Engineer: This site mixes exposed aromatic rings with acidic and basic side chains, so a binder has to cover greasy surface without leaving charges stranded. The target is a bacterial [ribosomal protein bS18]-alanine N-acetyltransferase.

Target sequence: MRKEDIPRASHIERLSFPNPWSSNIFSVELEKEDFAFYYVMEYQHSLVAYGGYWKIRNEAHLITFAVHPSFRRKGLGSQLLQYLLKEIEKQNLDKVTLEVRSSNSTAQKFYQESGFKRIAIRPQYYIDTNEDAIVYWKILHPPLD

Starting minibinder: QVTVTLEEKKDEVIISLSNGKSITIKKDRPMPSLAYKFLEKNADDEAPFKVMDRFKQILGPRQ

The two are predicted to dock like this:
């Protein structure tokens, strides 16, 4: 993701989340190349998806992942996620972790089908709705031996 | 052992340690990397994960 991508990413953000990040939050996230990593997907010359993660010790924490509503159900989300997982593997990180709203069954199914496992519940994690978070992990290193 | 406290105010978040060290993060320019580097330098092994999870909540979790 480049600074020039922020207006189009912010548009998808406002369509995707009830409490969207401002363009300023995206700008700050892009300044930290050794901590925060954001990628965009273009389809037919349009920015249609983005995703990003934080590197915390040996873990990647998936912070945001969105596909423009008009471009969903075309396999674009799966392609972007596989690209992110390959980038994370290049950094020799051990696992990917994320939180999803308990009501977001679509995202839960998407991550489960992508090899993420449900690990925990964080009560009242989402401040806006007091909704629980479902925590998912994907282990990147196969068992040794 | 250092105890970590997080105080959320209207415009800022303060991460304070029991040894008197602290960092202030402005909500209009939230820098989670600075919070993480401060915790890695000054706190025990579990504190960075717990505080960064709280920081995700304060910034607004996306999914």
């Amino acid at each position: 993701m480049r600074k020039e991508d922020i207006p189009r990413a912010s548009h998808i953000e406002r369509l995707s989340f009830p409490n969207p990040w401002s363009s300023n939050i995206f700008s700050v996230e892009l300044e930290k190349e050794d901590f925060a990593f954001y990628y965009v997907m273009e389809y037919q010359h349009s920015l249609v998806a983005y995703g990003g993660y934080w590197k915390i010790r040996n873990e990647a924490h998936l912070i945001t992942f969105a596909v423009h509503p008009s471009f969903r159900r075309k396999g674009l989300g799966s392609q972007l996620l596989q690209y992110l997982l390959k980038e994370i593997e290049k950094q020799n990180l051990d696992k990917v972790t994320l939180e999803v709203r308990s009501s977001n069954s679509t995202a839960q199914k998407f991550y489960q089908e992508s090899g993420f496992k449900r690990i925990a519940i964080r009560p009242q994690y989402y401040i806006d709705t007091n909704e629980d978070a479902i925590v998912y992990w994907k282990i990147l290193h196969p068992p040794l031996d | 052992q250092v105890t970590v406290t997080l105080e959320e105010k209207k415009d800022e978040v303060i991460i304070s340690l029991s040894n008197g060290k602290s960092i202030t993060i402005k909500k209009d320019r939230p820098m989670p990397s600075l919070a993480y580097k401060f915790l890695e330098k000054n706190a025990d092994d579990e504190a960075p994960f717990k505080v960064m999870d709280r920081f995700k909540q304060i910034l607004g979790p996306r999914q």

Analyst: All structures and binding outcomes here come from a prediction model, not from measurement. Each step makes substitutions in the parent, the best binder so far, and is judged against it.

Engineer: Does E40F/Q57V weaken the binder's hold?

Analyst: Yes, the predicted hold is far weaker. In the parent, E40 on the first helix forms a salt bridge with target R57, while Q57 on the second hydrogen-bonds to the backbone of target Y125. Neither new side chain can make those bonds, but the variant cannot be placed reliably, and the blame cannot be divided.

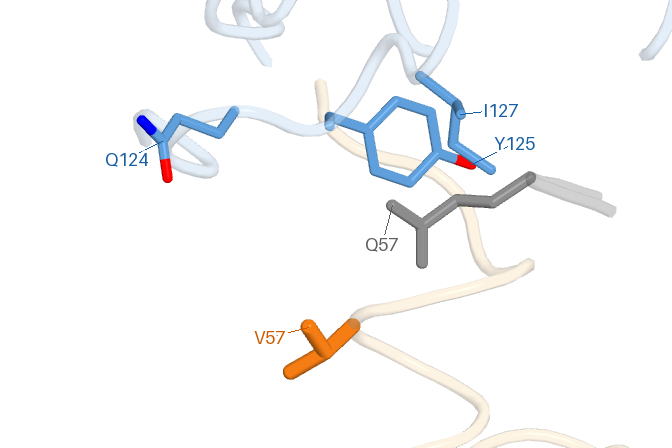
Q57V laid onto the parent's pose, with the old side chain gray, the new one orange, and target Q124, Y125 and I127 blue. These views use one predicted model apiece and draw its polar contacts as dashes; the text counts only contacts that most of the models share.

Engineer: Would L59R count as affinity-maturing?

Analyst: Yes, predicted affinity improves, and this becomes the parent. Leucine, on the second helix, rests against target W54. Arginine keeps that contact, lies along target W21 and I25, and forms a salt bridge with target E29. Its long stem and charged tip plausibly suit a greasy patch bordered by an acid.

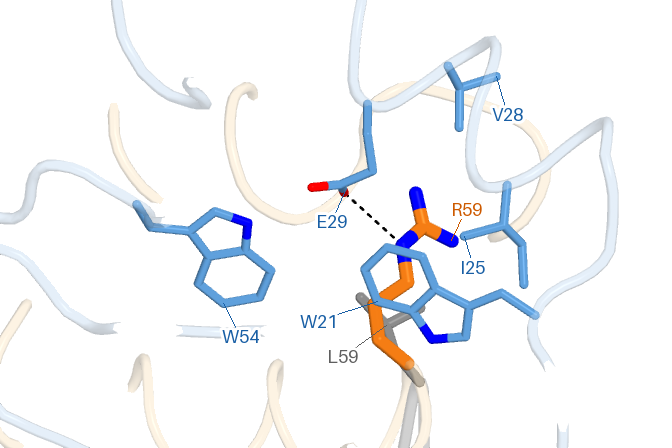
L59R among target W21, I25, V28, E29 and W54.

Engineer: Is R62I predicted to be the better binder?

Analyst: No, it is predicted to be far worse. R62, in the binder's tail, pairs with target E13, bonds to the backbone of target N19, and lies against target F17 and W21. Isoleucine contacts target L62, I63 and T64 but gives up those interactions, and apparently cannot make up for them.

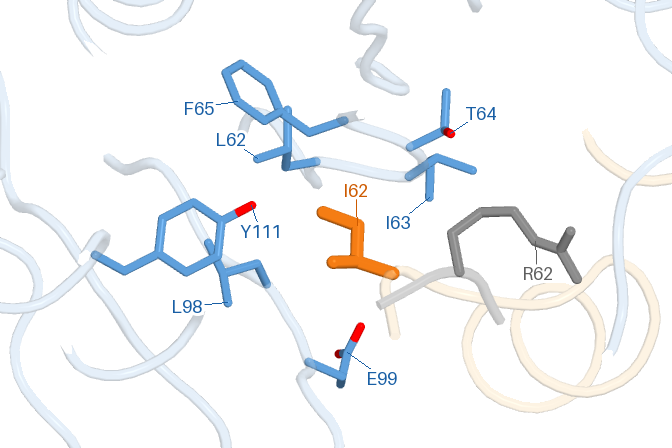
R62I near target L62, I63, T64 and F65.

Engineer: Does P30D/D53N make the binder stick better?

Analyst: No, modelled binding gets worse. On the second helix, D53 trades its salt bridge with target R122 for asparagine's hydrogen bond. At the start of the first helix, aspartate loses proline's contacts with target E31 and K32. This step alone cannot separate the two losses.

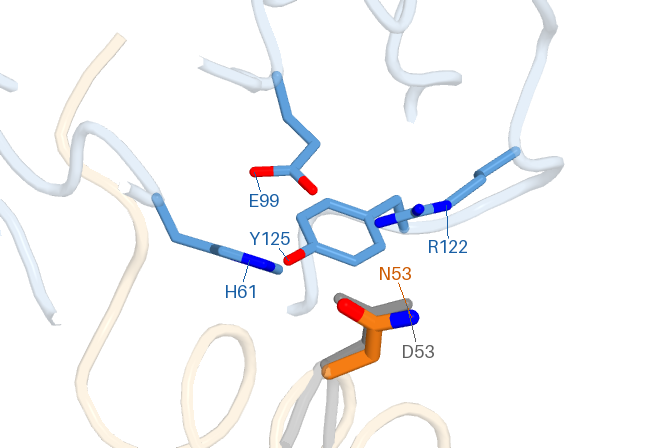
D53N beside target H61, E99, R122 and Y125.

Engineer: Is S33L something I'd regret ordering?

Analyst: Probably, as predicted binding falls sharply. Serine and leucine at this first-helix position both touch target K32 and F35. A distant hydrogen bond from binder Q63 to target N104 disappears, but the contacts do not explain so large a drop.

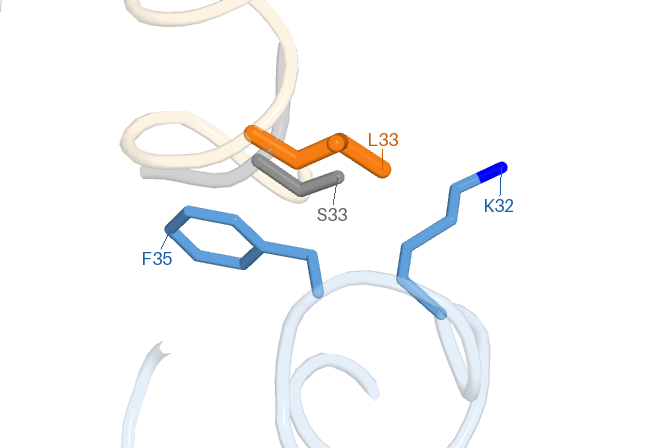
S33L beside target K32 and F35.

Engineer: Does P30D/P48I loosen the hold?

Analyst: No, the computed hold is about the same, and the parent stays. Binder D30 again gives up target E31 and K32, while I48 on the second helix only grazes target I56 and R57.

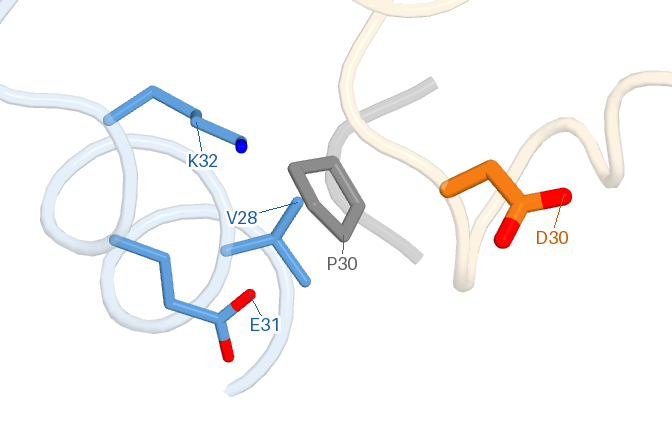
P30D near target V28, E31 and K32.

Engineer: Would P48I alone mature affinity?

Analyst: No, predicted affinity stays flat. Both proline and isoleucine merely brush target I56. By comparison, P30D also looks roughly neutral, which makes D53N the likelier cause of the earlier decline.

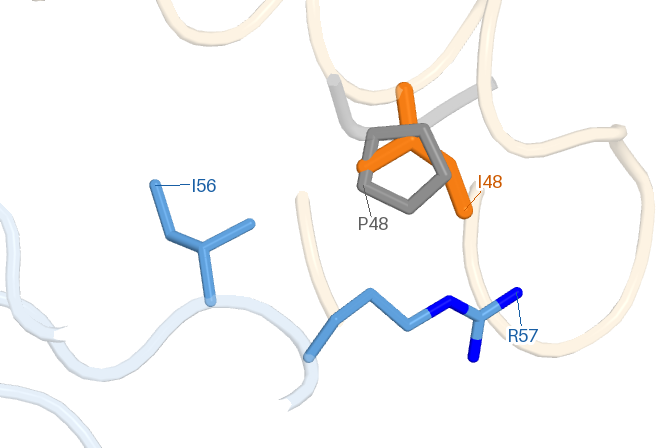
P48I beside target I56 and R57.

Engineer: Is P32L/K56Q predicted to bind better?

Analyst: No, the prediction is far worse. K56 on the second helix lies across target W54, H61 and I63, hydrogen-bonding to that histidine and pairing with target E99. Glutamine loses the histidine and offers the acid only a hydrogen bond. On the first helix, L32 retains proline's contacts with target F35 and W54. The lost charge is a plausible cause, though neither substitution is isolated.

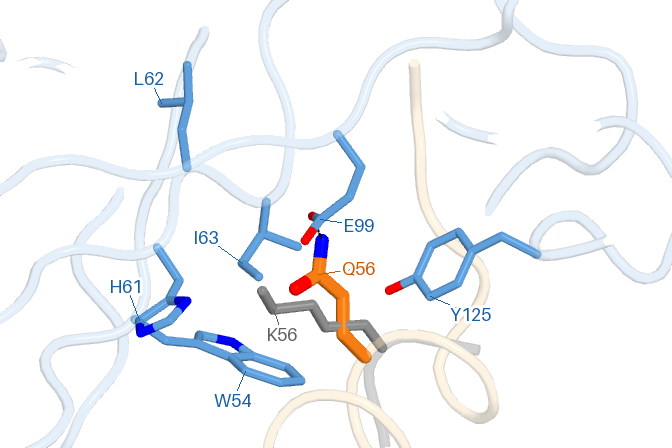
K56Q among target W54, H61, I63 and E99.

Engineer: Does R29I/F55K help it stick?

Analyst: No, expected binding is far worse, with no dependable placement on the target. In the parent, loop residue R29 hardly reaches target V28, whereas F55 on the second helix rests on target W54. Lysine may disrupt that aromatic packing, but R29I could contribute too.

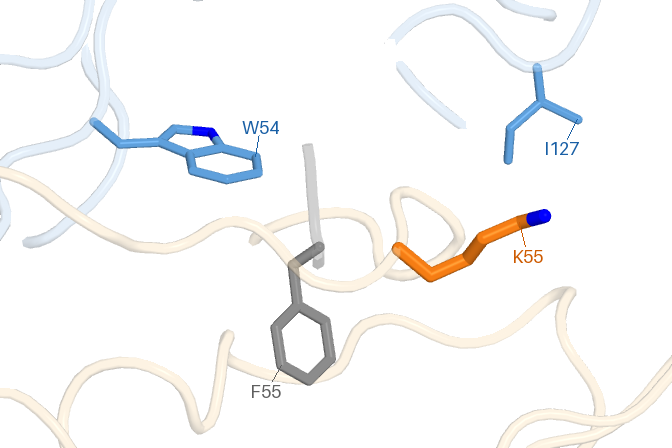
F55K laid onto the parent's pose, near target W54 and I127.

Engineer: Would I regret ordering P30D/S33Y?

Analyst: No, predicted binding improves, and both substitutions carry forward. Binder Y33 sits against target K32 and F35, as serine does, and binder D30 now forms a salt bridge with that lysine. A flat ring with a polar tip may fit where branched leucine does not. Still, tyrosine is never tried alone, so the gain belongs to the pair.

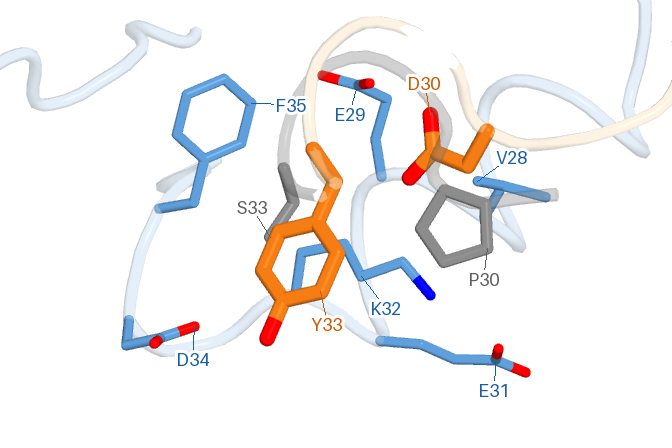
P30D/S33Y near target V28, E29, K32 and F35.

Engineer: Does Q57L/R59D reduce the hold?

Analyst: Yes, the predicted hold is greatly reduced, and the binder's position becomes uncertain. Leucine cannot make glutamine's hydrogen bond to the backbone of target Y125, and aspartate puts a negative charge where arginine pairs with target E29. Either could be costly.

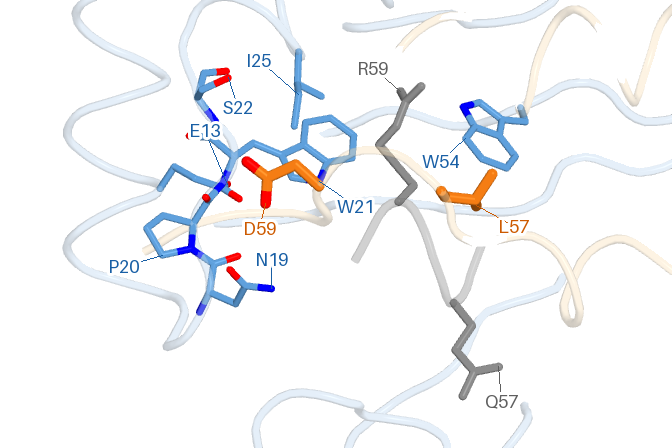
Q57L/R59D laid onto the parent's pose, with target W21, I25 and W54.

Engineer: Is D53Y/P61W affinity-maturing?

Analyst: No, it erodes computed affinity severely. Binder Y53 still touches target R122 but has no salt bridge. In the tail, P61 rests on target Y125 and Y126, whereas tryptophan lies against target L62, I63 and E99. Both the lost charge pair and the altered tail packing may matter.

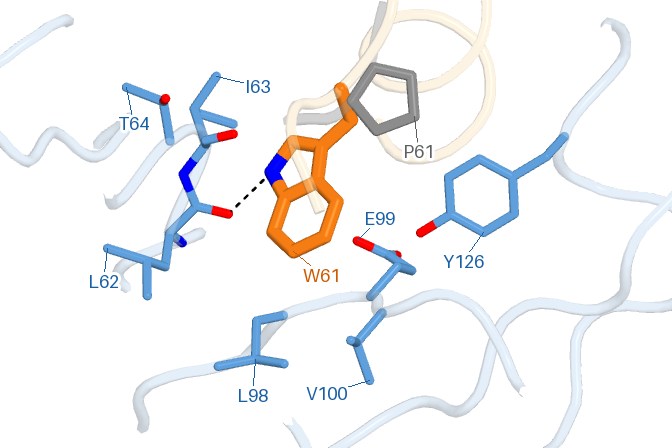
P61W among target L62, I63, E99 and Y126.

Engineer: Is V4A/R29P predicted to be the better binder?

Analyst: Yes, it is predicted better and becomes the parent. Binder R29 has no consistent partner, while proline settles against target I25 and V28 and may also stiffen the loop. The gain comes despite losing the salt bridge from binder D30 to target K32. Position 4, in the binder's first strand, makes no lasting target contact either way, though an indirect effect remains possible.

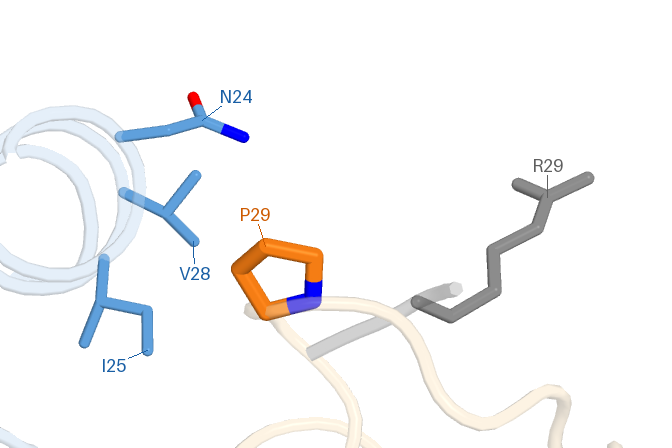
R29P, with the old binder laid onto the new pose, near target N24, I25 and V28.

Engineer: Does D53P/Q63H make it stick better?

Analyst: No, modelled binding is far worse, and no trustworthy arrangement emerges. Proline removes the charge that pairs with target R122 and may distort the second helix. Histidine replaces the terminal glutamine, which hydrogen-bonds to target Y111. Their separate effects are unknown.

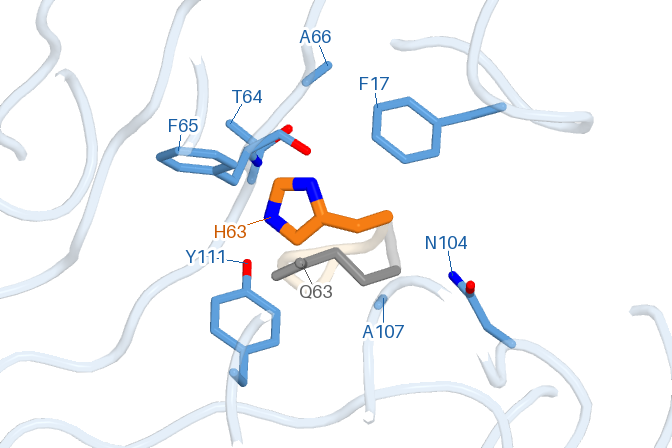
Q63H laid onto the parent's pose, near target F65, N104 and Y111.

Engineer: Is D53E/R62V an order I'd regret?

Analyst: Probably, since predicted binding gets worse. Binder E53 preserves the salt bridge with target R122, but valine loses arginine's network around target E13, F17, N19 and W21. Neighbouring binder Q63 also loses its bonds to target R101 and Y111. Together with R62I, this points toward R62V as the liability.

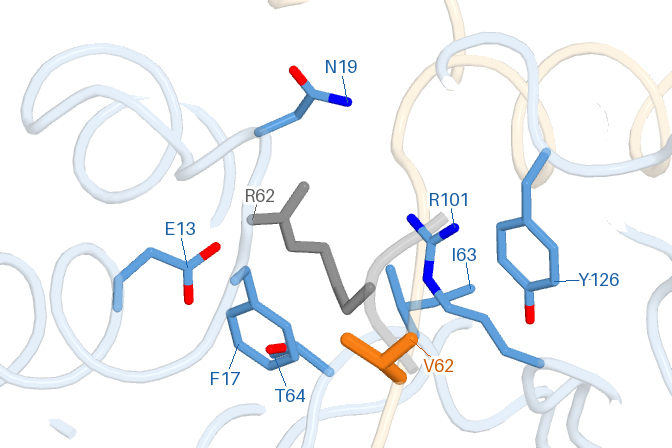
R62V with target E13, F17, N19, I63 and T64.

Engineer: Does R59Y weaken the hold?

Analyst: Yes, the predicted hold is far weaker. Tyrosine still covers target W21 and I25 and reaches target W54, but a hydrogen bond replaces the salt bridge with target E29. As with leucine, packing without a positive charge seems to serve this position less well.

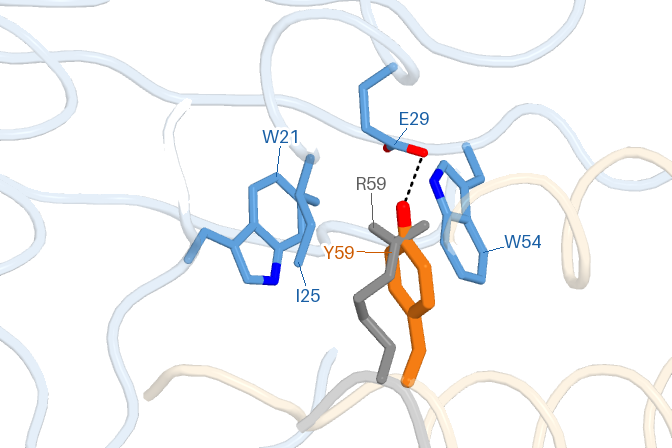
R59Y among target W21, I25, E29 and W54.

Engineer: Which design ranks highest overall?

Analyst: The one carrying V4A/R29P/P30D/S33Y/L59R. It is predicted to bind far better than the start, with a confidently modelled interface.

Its sequence: QVTATLEEKKDEVIISLSNGKSITIKKDPDMPYLAYKFLEKNADDEAPFKVMDRFKQIRGPRQ

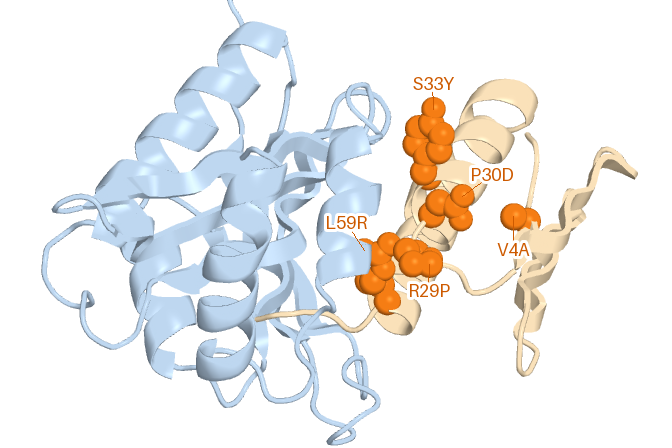
The final complex, with the target pale blue, the binder pale orange, and side chains that differ from the start as orange spheres.

Engineer: What does this target want from a binder?

Analyst: The predictions favor long, positive side chains that cross nonpolar surface and end at an acid: binder R59 at target E29, binder R62 at target E13 and, on evidence from a paired change only, binder K56 at target E99. They also appear to favor an acid at binder position 53, facing target R122.

Around those charges, binder P32, Y36, F49 and M52 cover the target's F35, W54 and I56 patch. Binder Q57 and P61 meet the target's Y125 loop, and binder Q63 bonds to target Y111. Proline at binder position 29 and tyrosine at 33 are favored in company with their partner substitutions, while position 48 accepts proline or isoleucine.

The predictions argue against trading either arginine for a greasy or aromatic side chain, and against leucine at binder position 33. Paired changes also counsel caution about removing the polar side chains at binder positions 40 and 57, or putting a charge at 55. Extra hydrophobic contact looks like a poor exchange here when it costs a salt bridge.